# Mutational analysis of a minibinder designed against CsgC

The target was the curli assembly protein CsgC from an unclassified Alcanivorax. Its site comprised an exposed β-strand and neighboring residues, against which an 85-residue minibinder laid its third strand and second helix. All structures and outcomes described here were computed rather than measured.

Target sequence: MAAYSSPCTVDIIATAEKQQHRFHLLLQCEAADSNLHYEIGIEKKGPNGSSRTRQSGHISVHAGKNQAGNIAINIMPTDTVTATATIRRGDTLMANTTRIFTPGSL

Starting binder: QDELEKVMIRAFRRFMSALSEFGPDPDDIVRFELRLPGPDKIELTVYFKNGDYVELEFPKGKKSKKSDLEAMLLEFFDQVVAFLQ

Predicted structure:
Amino acid sequence: MAAYSSPCTVDIIATAEKQQHRFHLLLQCEAADSNLHYEIGIEKKGPNGSSRTRQSGHISVHAGKNQAGNIAINIMPTDTVTATATIRRGDTLMANTTRIFTPGSL
Amino acid sequence: QDELEKVMIRAFRRFMSALSEFGPDPDDIVRFELRLPGPDKIELTVYFKNGDYVELEFPKGKKSKKSDLEAMLLEFFDQVVAFLQ
Repeated sequence: MAAYSSPCTVDIIATAEKQQHRFHLLLQCEAADSNLHYEIGIEKKGPNGSSRTRQSGHISVHAGKNQAGNIAINIMPTDTVTATATIRRGDTLMANTTRIFTPGSL
Repeated sequence: QDELEKVMIRAFRRFMSALSEFGPDPDDIVRFELRLPGPDKIELTVYFKNGDYVELEFPKGKKSKKSDLEAMLLEFFDQVVAFLQ
């Protein structure tokens, strides 16, 4: 049985708040790691144009659930939103995910 | 062009005011960059220590309402302030 390194998985969590939607990352990790960097990106496209917001930061994680990132952005019901997340240790990609929110689904 | 500049100056002043009040240590911001990565786009990046950053990319100018652009810039700067806290 091969030894398995202790990776993190990443999910993108969206919550509605009044006139905004807030996005953050949920990291589920098997072990502590103090050398991780995250990037979360939110691209919206709609009838009134587009924008992309990105945030990157250093994070120390413990085993279990960890939270990172905080992007609050106005999303109209007609917008398509593409959310991306990466987790890196140095230059090494450790985890990566993409969620697409179709118009009206947020 | 003059309207975009005015909007950016106004948003930036609010940002600087937020930084100087109960806010974060200004030494945590390493630099602010404005870039034109293509003919239709503007990119604003605030860099912090350790390579951390917050970034906004949006379409250049003339199709957007001034009030929508200003609101978007203020939201961006609020995220920068929140990131430092």

Each variant was built from and compared with the parent, the best design up to that point. Mutations always refer to the binder.

## Pro59Thr and Gly61Asn

Pro59, in strand 3, rested on target Ser50, while loop residue Gly61 had no stable contact. Computationally, the binder carrying Pro59Thr and Gly61Asn bound far more favorably than the starting design and became the parent.

Thr59 formed a backbone hydrogen bond with target Ser50, probably extending the strand pairing by supplying the amide hydrogen that proline lacks. Asn61 hydrogen-bonded to the target Pro47 backbone and packed on Asn48, which binder Lys63 and Ser64 also reached.

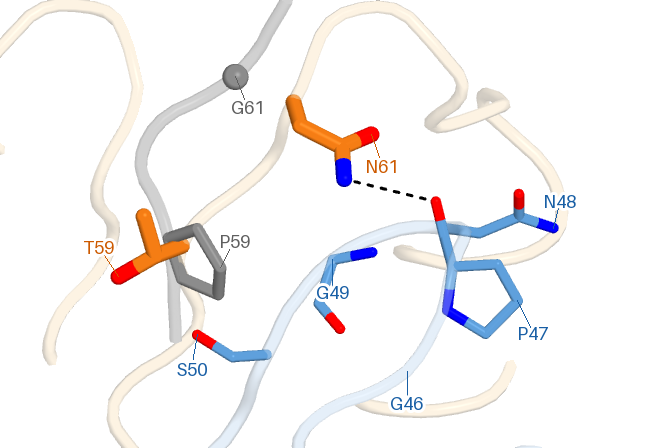
Pro59Thr and Gly61Asn beside target Pro47, Asn48 and Ser50, with old side chains gray (overlaid on the new pose), new ones orange and target residues blue. Each close-up shows one of several predicted models, with close polar atoms joined by dashes; only those that persist from model to model count as bonds in the text.

## Leu56Lys and Phe58Met

In strand 3, Leu56 grazed target Ser51 through Thr53, and Phe58 lay against target Ser50. In the prediction, the Leu56Lys/Phe58Met mutant looked equivalent to the parent, which was retained.

Lys56 hydrogen-bonded to target Thr53, whereas Met58 only brushed Ser50 and Ser51. A polar gain may have offset a packing loss.

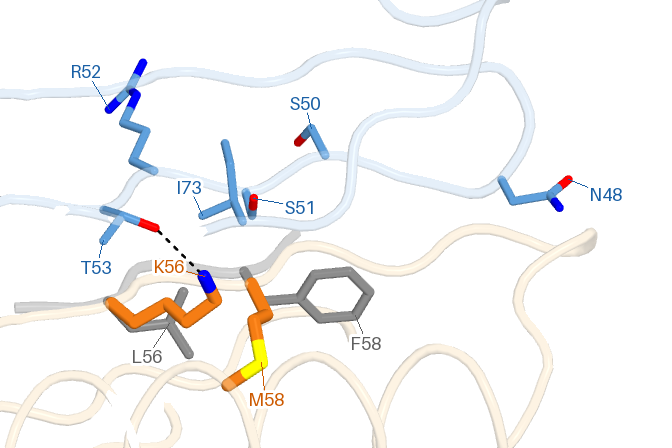
Leu56Lys and Phe58Met near target Ser50 through Thr53.

## Tyr53Met and Gln79Arg

Tyr53, in strand 3, hydrogen-bonded to target Glu39 and both packed and paired with Ser56. Gln79, in helix 2, bonded to the target Ala72 backbone. The modeled complex suggested that Tyr53Met with Gln79Arg greatly loosened binding.

Met53 preserved only the backbone pairing, while Arg79 kept the bond to target Ala72 and added packing on Ile71. Losing the aromatic ring seemed the likelier cause.

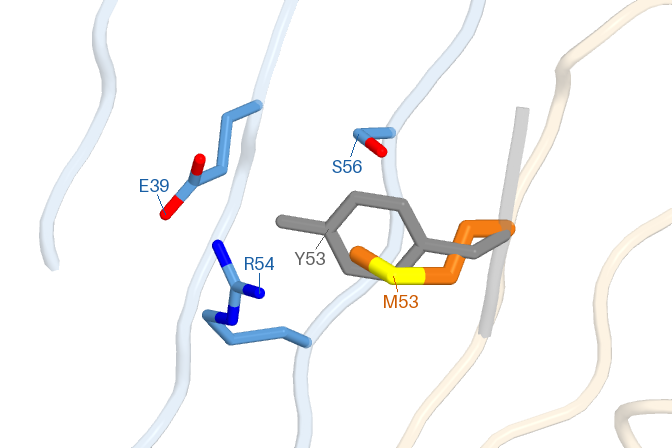
Tyr53Met with target Glu39, Arg54 and Ser56.

## Phe58His and Phe83Leu

Phe58 contacted target Ser50, and Phe83, in helix 2, leaned on target Gln55. Variant Phe58His/Phe83Leu behaved in the model as a severely compromised binder.

His58 bonded to the target Ser50 backbone and packed on Ser51, and Leu83 still met Gln55. However, binder Lys63, Met72 and Glu75 lost contacts, suggesting that replacing these rings disturbed the wider interface.

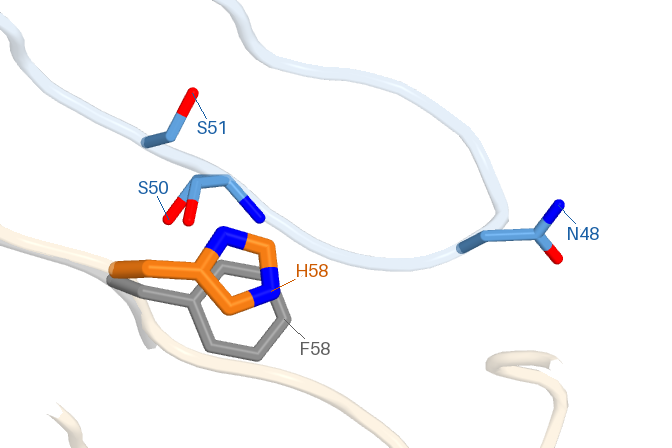
Phe58His with target Asn48, Ser50 and Ser51.

## Asp52Glu and Leu56Phe

Asp52, in strand 3, packed on target Gly57 and bonded to the His58 backbone, while Leu56 made only glancing contacts. The binder carrying Asp52Glu and Leu56Phe was computed to bind much less favorably than the parent.

Glu52 lost the hydrogen bond, perhaps through its extra length. Phe56 packed on target Ser51, possibly displacing binder Met72, which lost that contact.

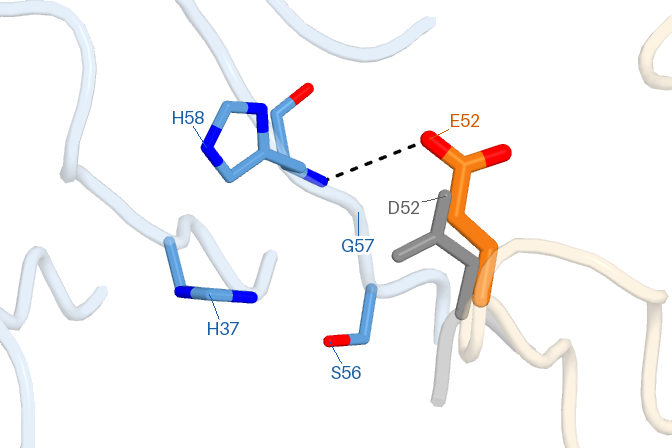
Asp52Glu with target Ser56, Gly57 and His58.

## Gln79Thr and Phe83Asn

On helix 2, Gln79 bonded to the target Ala72 backbone and Phe83 covered target Gln55. The Gln79Thr/Phe83Asn mutant looked like an improvement in the prediction and became the parent.

Thr79 kept its bond and packed on target Ile71. Asn83 hydrogen-bonded to target Gln55 and the Asn70 backbone, so a small amide plausibly suited this polar patch. The bond from binder Tyr53 to target Glu39 disappeared and was apparently dispensable.

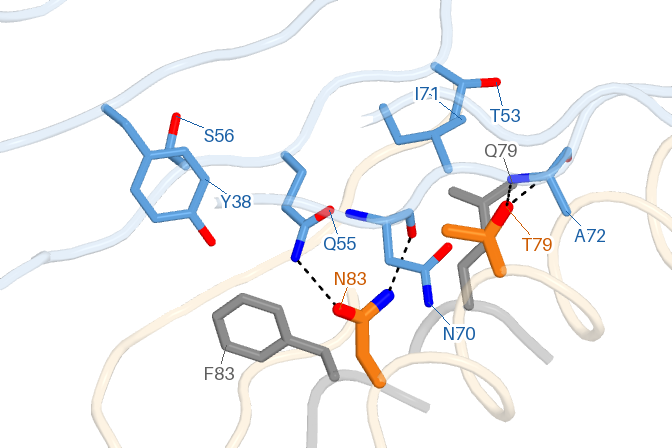
Gln79Thr and Phe83Asn with target Gln55, Asn70, Ile71 and Ala72.

## Glu57Met and Asn61Asp

Glu57, in strand 3, paired with the target Arg52 backbone and formed a salt bridge to its side chain. Asn61 engaged target Pro47 and Asn48. Modeling suggested that Glu57Met with Asn61Asp weakened binding.

Met57 kept the pairing but lost the salt bridge, a likely cost. Asp61, lacking a side-chain donor, gave up target Pro47, although it gained a backbone bond with Asn48.

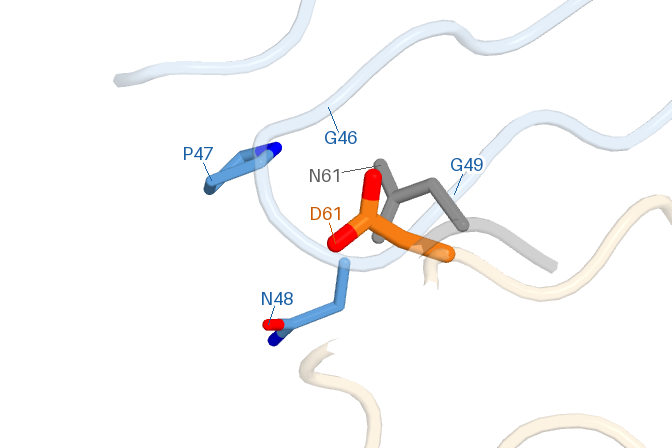
Asn61Asp beside target Gly46 through Gly49.

## Asp52Ser and Val54Asn

Asp52 contacted target Tyr38, Gly57 and His58, and Val54, in strand 3, packed on target Gln55. Variant Asp52Ser/Val54Asn behaved as a poorer binder in the model.

Ser52 lost the hydrogen bonds to target Tyr38 and His58, probably being too short. Asn54 still met target Gln55, though asparagine favors strands less than valine does.

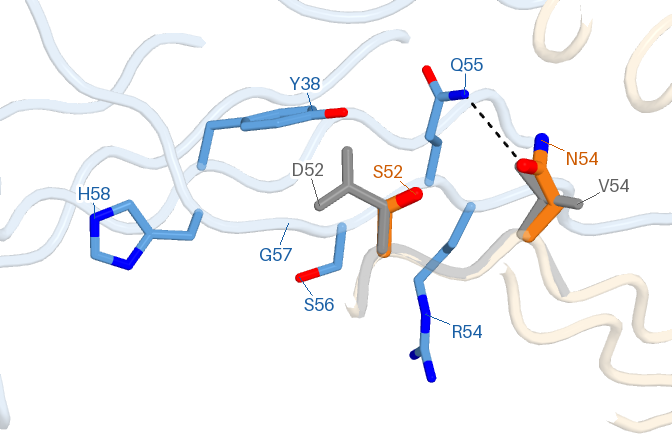
Asp52Ser and Val54Asn with target Tyr38, Gln55, Gly57 and His58.

## Asp68Glu and Asn83Arg

In helix 2, Asp68 touched target Asn48, and Asn83 bonded to target Gln55 and Asn70. Computationally, the binder carrying Asp68Glu and Asn83Arg bound less favorably than the parent.

Glu68 gained a hydrogen bond to target Asn48, but Arg83 lost both of asparagine's partnerships and only skimmed the surface. Arginine was probably too long for that spot.

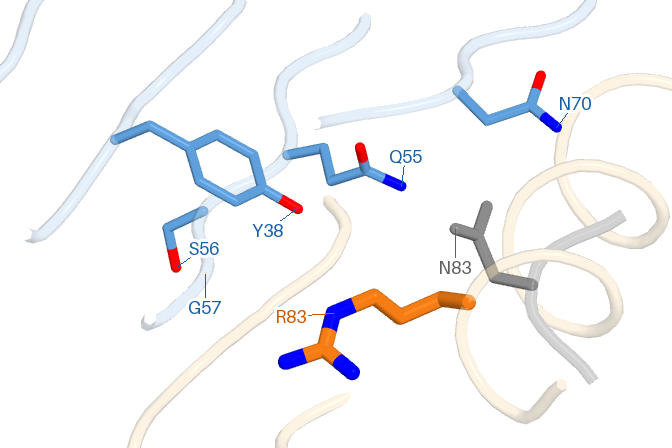
Asn83Arg with target Tyr38, Gln55 and Asn70.

## Tyr53Trp and Leu56His

Tyr53 now hydrogen-bonded to target Arg54 and packed and paired with Ser56, while Leu56 remained loosely engaged. The Tyr53Trp/Leu56His mutant was predicted to be an improvement and became the parent.

Trp53 kept the pairing and spread across target Glu39, Arg54 and Ser56. His56 hydrogen-bonded to target Thr53 and the Arg52 backbone. Broader ring packing and a polar partner for the strand could each have contributed.

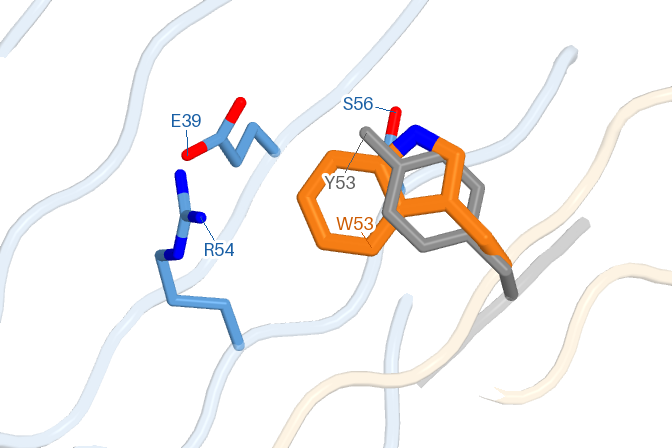
Tyr53Trp with target Glu39, Arg54 and Ser56.

## Phe58Val and Glu75Thr

Phe58 lay over target Gly49 and Ser50, and Glu75, in helix 2, formed a salt bridge with target Lys44. The modeled complex suggested that Phe58Val with Glu75Thr loosened binding.

Val58 barely reached the strand, Thr75 had no lasting contact, and binder Ser64 released target Asn48. Both shorter side chains seemed to forfeit useful interactions.

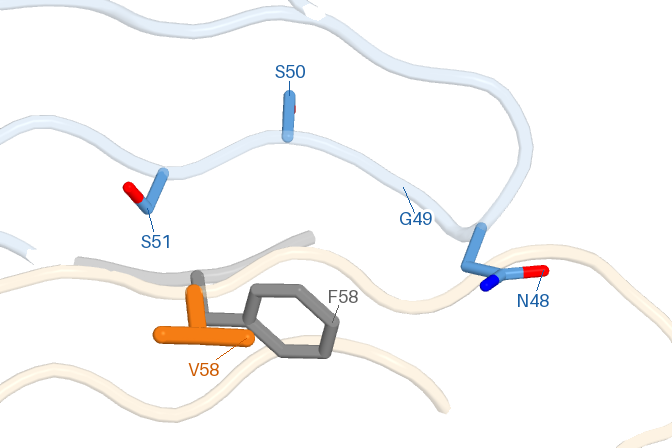
Phe58Val beside target Asn48 through Ser51.

## Phe58Val and Val80Ala

Phe58 covered target Gly49 and Ser50, whereas Val80, in helix 2, made no steady contact. Variant Phe58Val/Val80Ala behaved computationally as a weaker binder.

Val58 again left the strand largely uncovered, and binder Ser64 again lost its bond. The recurrence implicated valine, although Ala80, also off the interface, might have affected the binder's own packing.

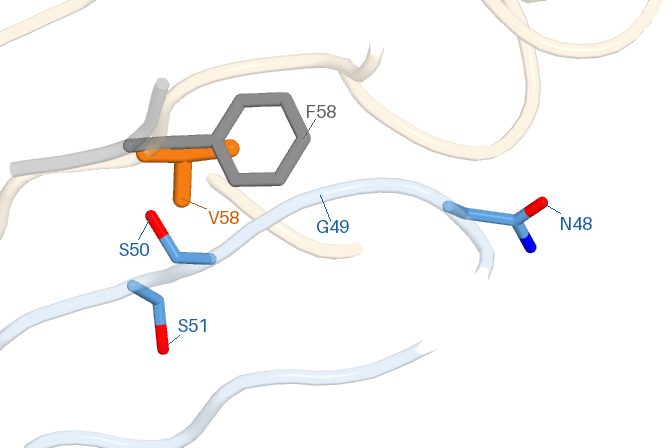
Phe58Val with target Gly49, Ser50 and Ser51.

## Glu55Leu and Phe58Leu

Glu55, in strand 3, made both a backbone bond and a salt bridge with target Arg54, and Phe58 packed on target Gly49 and Ser50. The binder carrying Glu55Leu and Phe58Leu was computed to bind far less favorably than the parent.

Leu55 retained only the backbone bond, and Leu58 scarcely met the target. Losing charge pairing and ring packing together plausibly explained the large drop.

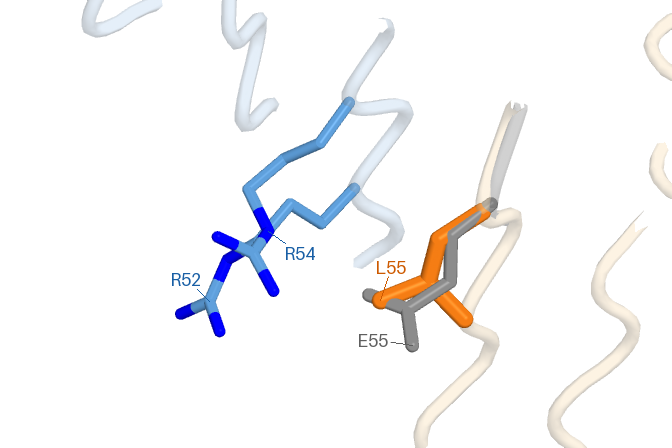
Glu55Leu with target Arg52 and Arg54.

## Val54Asp and Met72Ser

Val54 rested on target Gln55, and Met72, in helix 2, on target Asn48. In the prediction, the Val54Asp/Met72Ser mutant looked like a step backward.

Both replacements made only faint contact, and binder Trp53, His56 and Phe58 each lost an interaction. Aspartate, a poor strand former, may have unsettled the pairing edge.

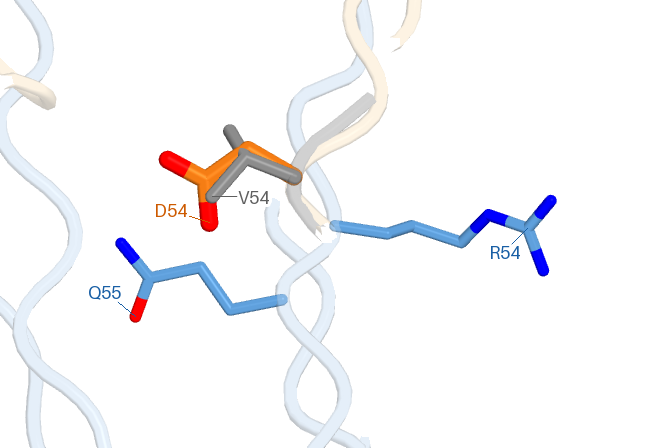
Val54Asp with target Arg54 and Gln55.

## Val54Asp and Glu75Thr

Val54 packed on target Gln55, and Glu75 paired with target Lys44. The model indicated that Val54Asp with Glu75Thr weakened binding.

Asp54 again hardly touched the target, the salt bridge vanished, and binder Phe58 lost its packing. This was consistent with a preference for valine at position 54, though neither mutation was isolated.

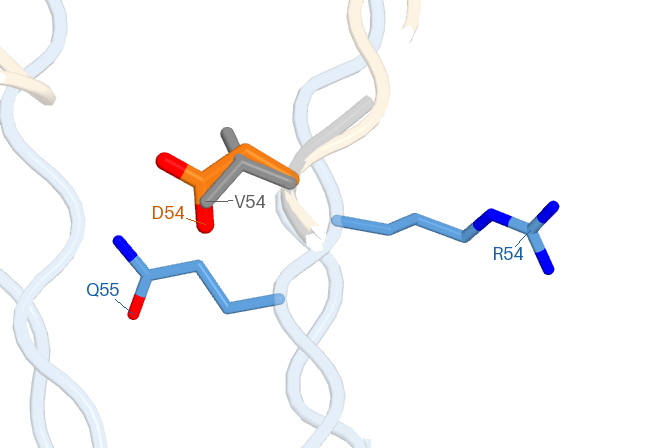
Val54Asp beside target Arg54 and Gln55.

## Phe12Arg and Glu75Thr

Phe12, in helix 1, had no stable target contact, while Glu75 bridged to target Lys44. Variant Phe12Arg/Glu75Thr behaved in the model as a greatly compromised binder.

Neither new residue engaged the target. Contacts did not explain why the drop exceeded that of the other Glu75Thr variants, but Arg12 may have disrupted the binder's hydrophobic core.

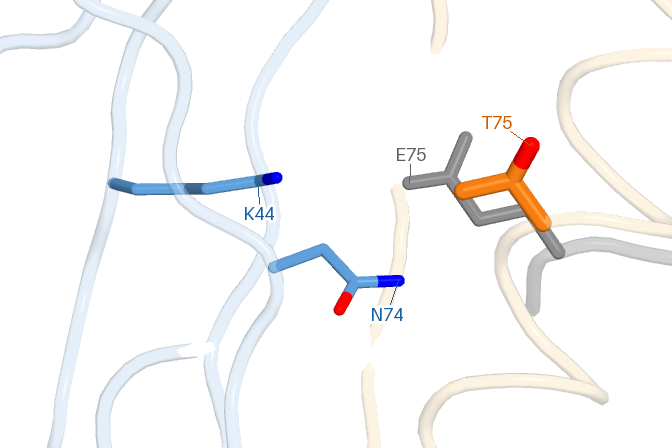
Glu75Thr with target Lys44 and Asn74.

## Glu55Ala and Phe58Tyr

Glu55 formed its salt bridge with target Arg54, and Phe58 sat on target Gly49 and Ser50. Computationally, the binder carrying Glu55Ala and Phe58Tyr bound less favorably than the parent.

Ala55 kept only backbone pairing, and binder Glu43 took over the salt bridge. Tyr58 traded packing for a bond to the target Asn48 backbone. These substitute interactions apparently fell short of the originals.

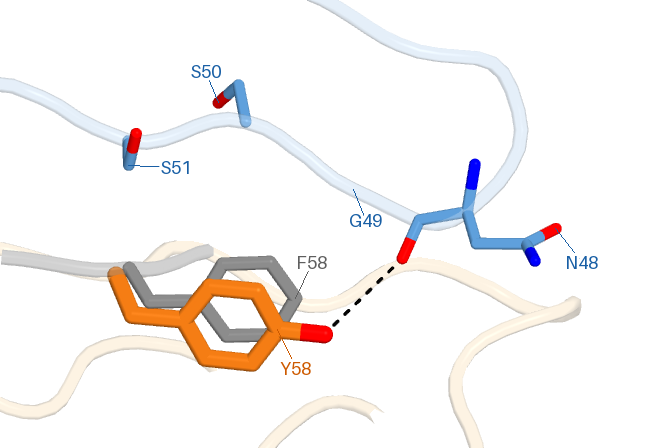
Glu55Ala/Phe58Tyr variant, showing Phe58Tyr beside target Asn48 through Ser51.

## Final design and preferences of the site

The best design carried Tyr53Trp, Leu56His, Pro59Thr, Gly61Asn, Gln79Thr and Phe83Asn. It was predicted to bind far better than the starting design, with a confidently modeled interface.

Final binder: QDELEKVMIRAFRRFMSALSEFGPDPDDIVRFELRLPGPDKIELTVYFKNGDWVEHEFTKNKKSKKSDLEAMLLEFFDTVVANLQ

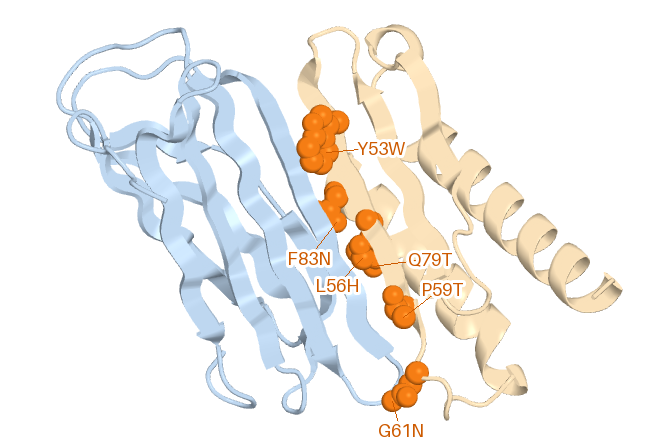
The final complex, with the target pale blue, the binder pale orange and side chains differing from the start as orange spheres.

Because mutations came in pairs, individual preferences remained inferences. The predictions favored a binder strand paired through positions 53, 55, 57 and 59 with target Ser56, Arg54, Arg52 and Ser50. Along it, they favored aspartate at 52, a large aromatic at 53, valine at 54, glutamates at 55 and 57 facing the target arginines, a hydrogen-bonding residue at 56, and phenylalanine at 58. Around it, they favored binder Asn61, Ser64 and Met72 at the target's Asn48 loop, Glu75 opposite target Lys44, and a compact amide at 83 beside target Gln55.

The predictions argued against proline at binder position 59, removing the interface glutamates, polar residues at 54, phenylalanine at 56, arginine at 83, and a charge in place of Phe12. Replacing Phe58 was tolerated only as methionine, alongside Leu56Lys.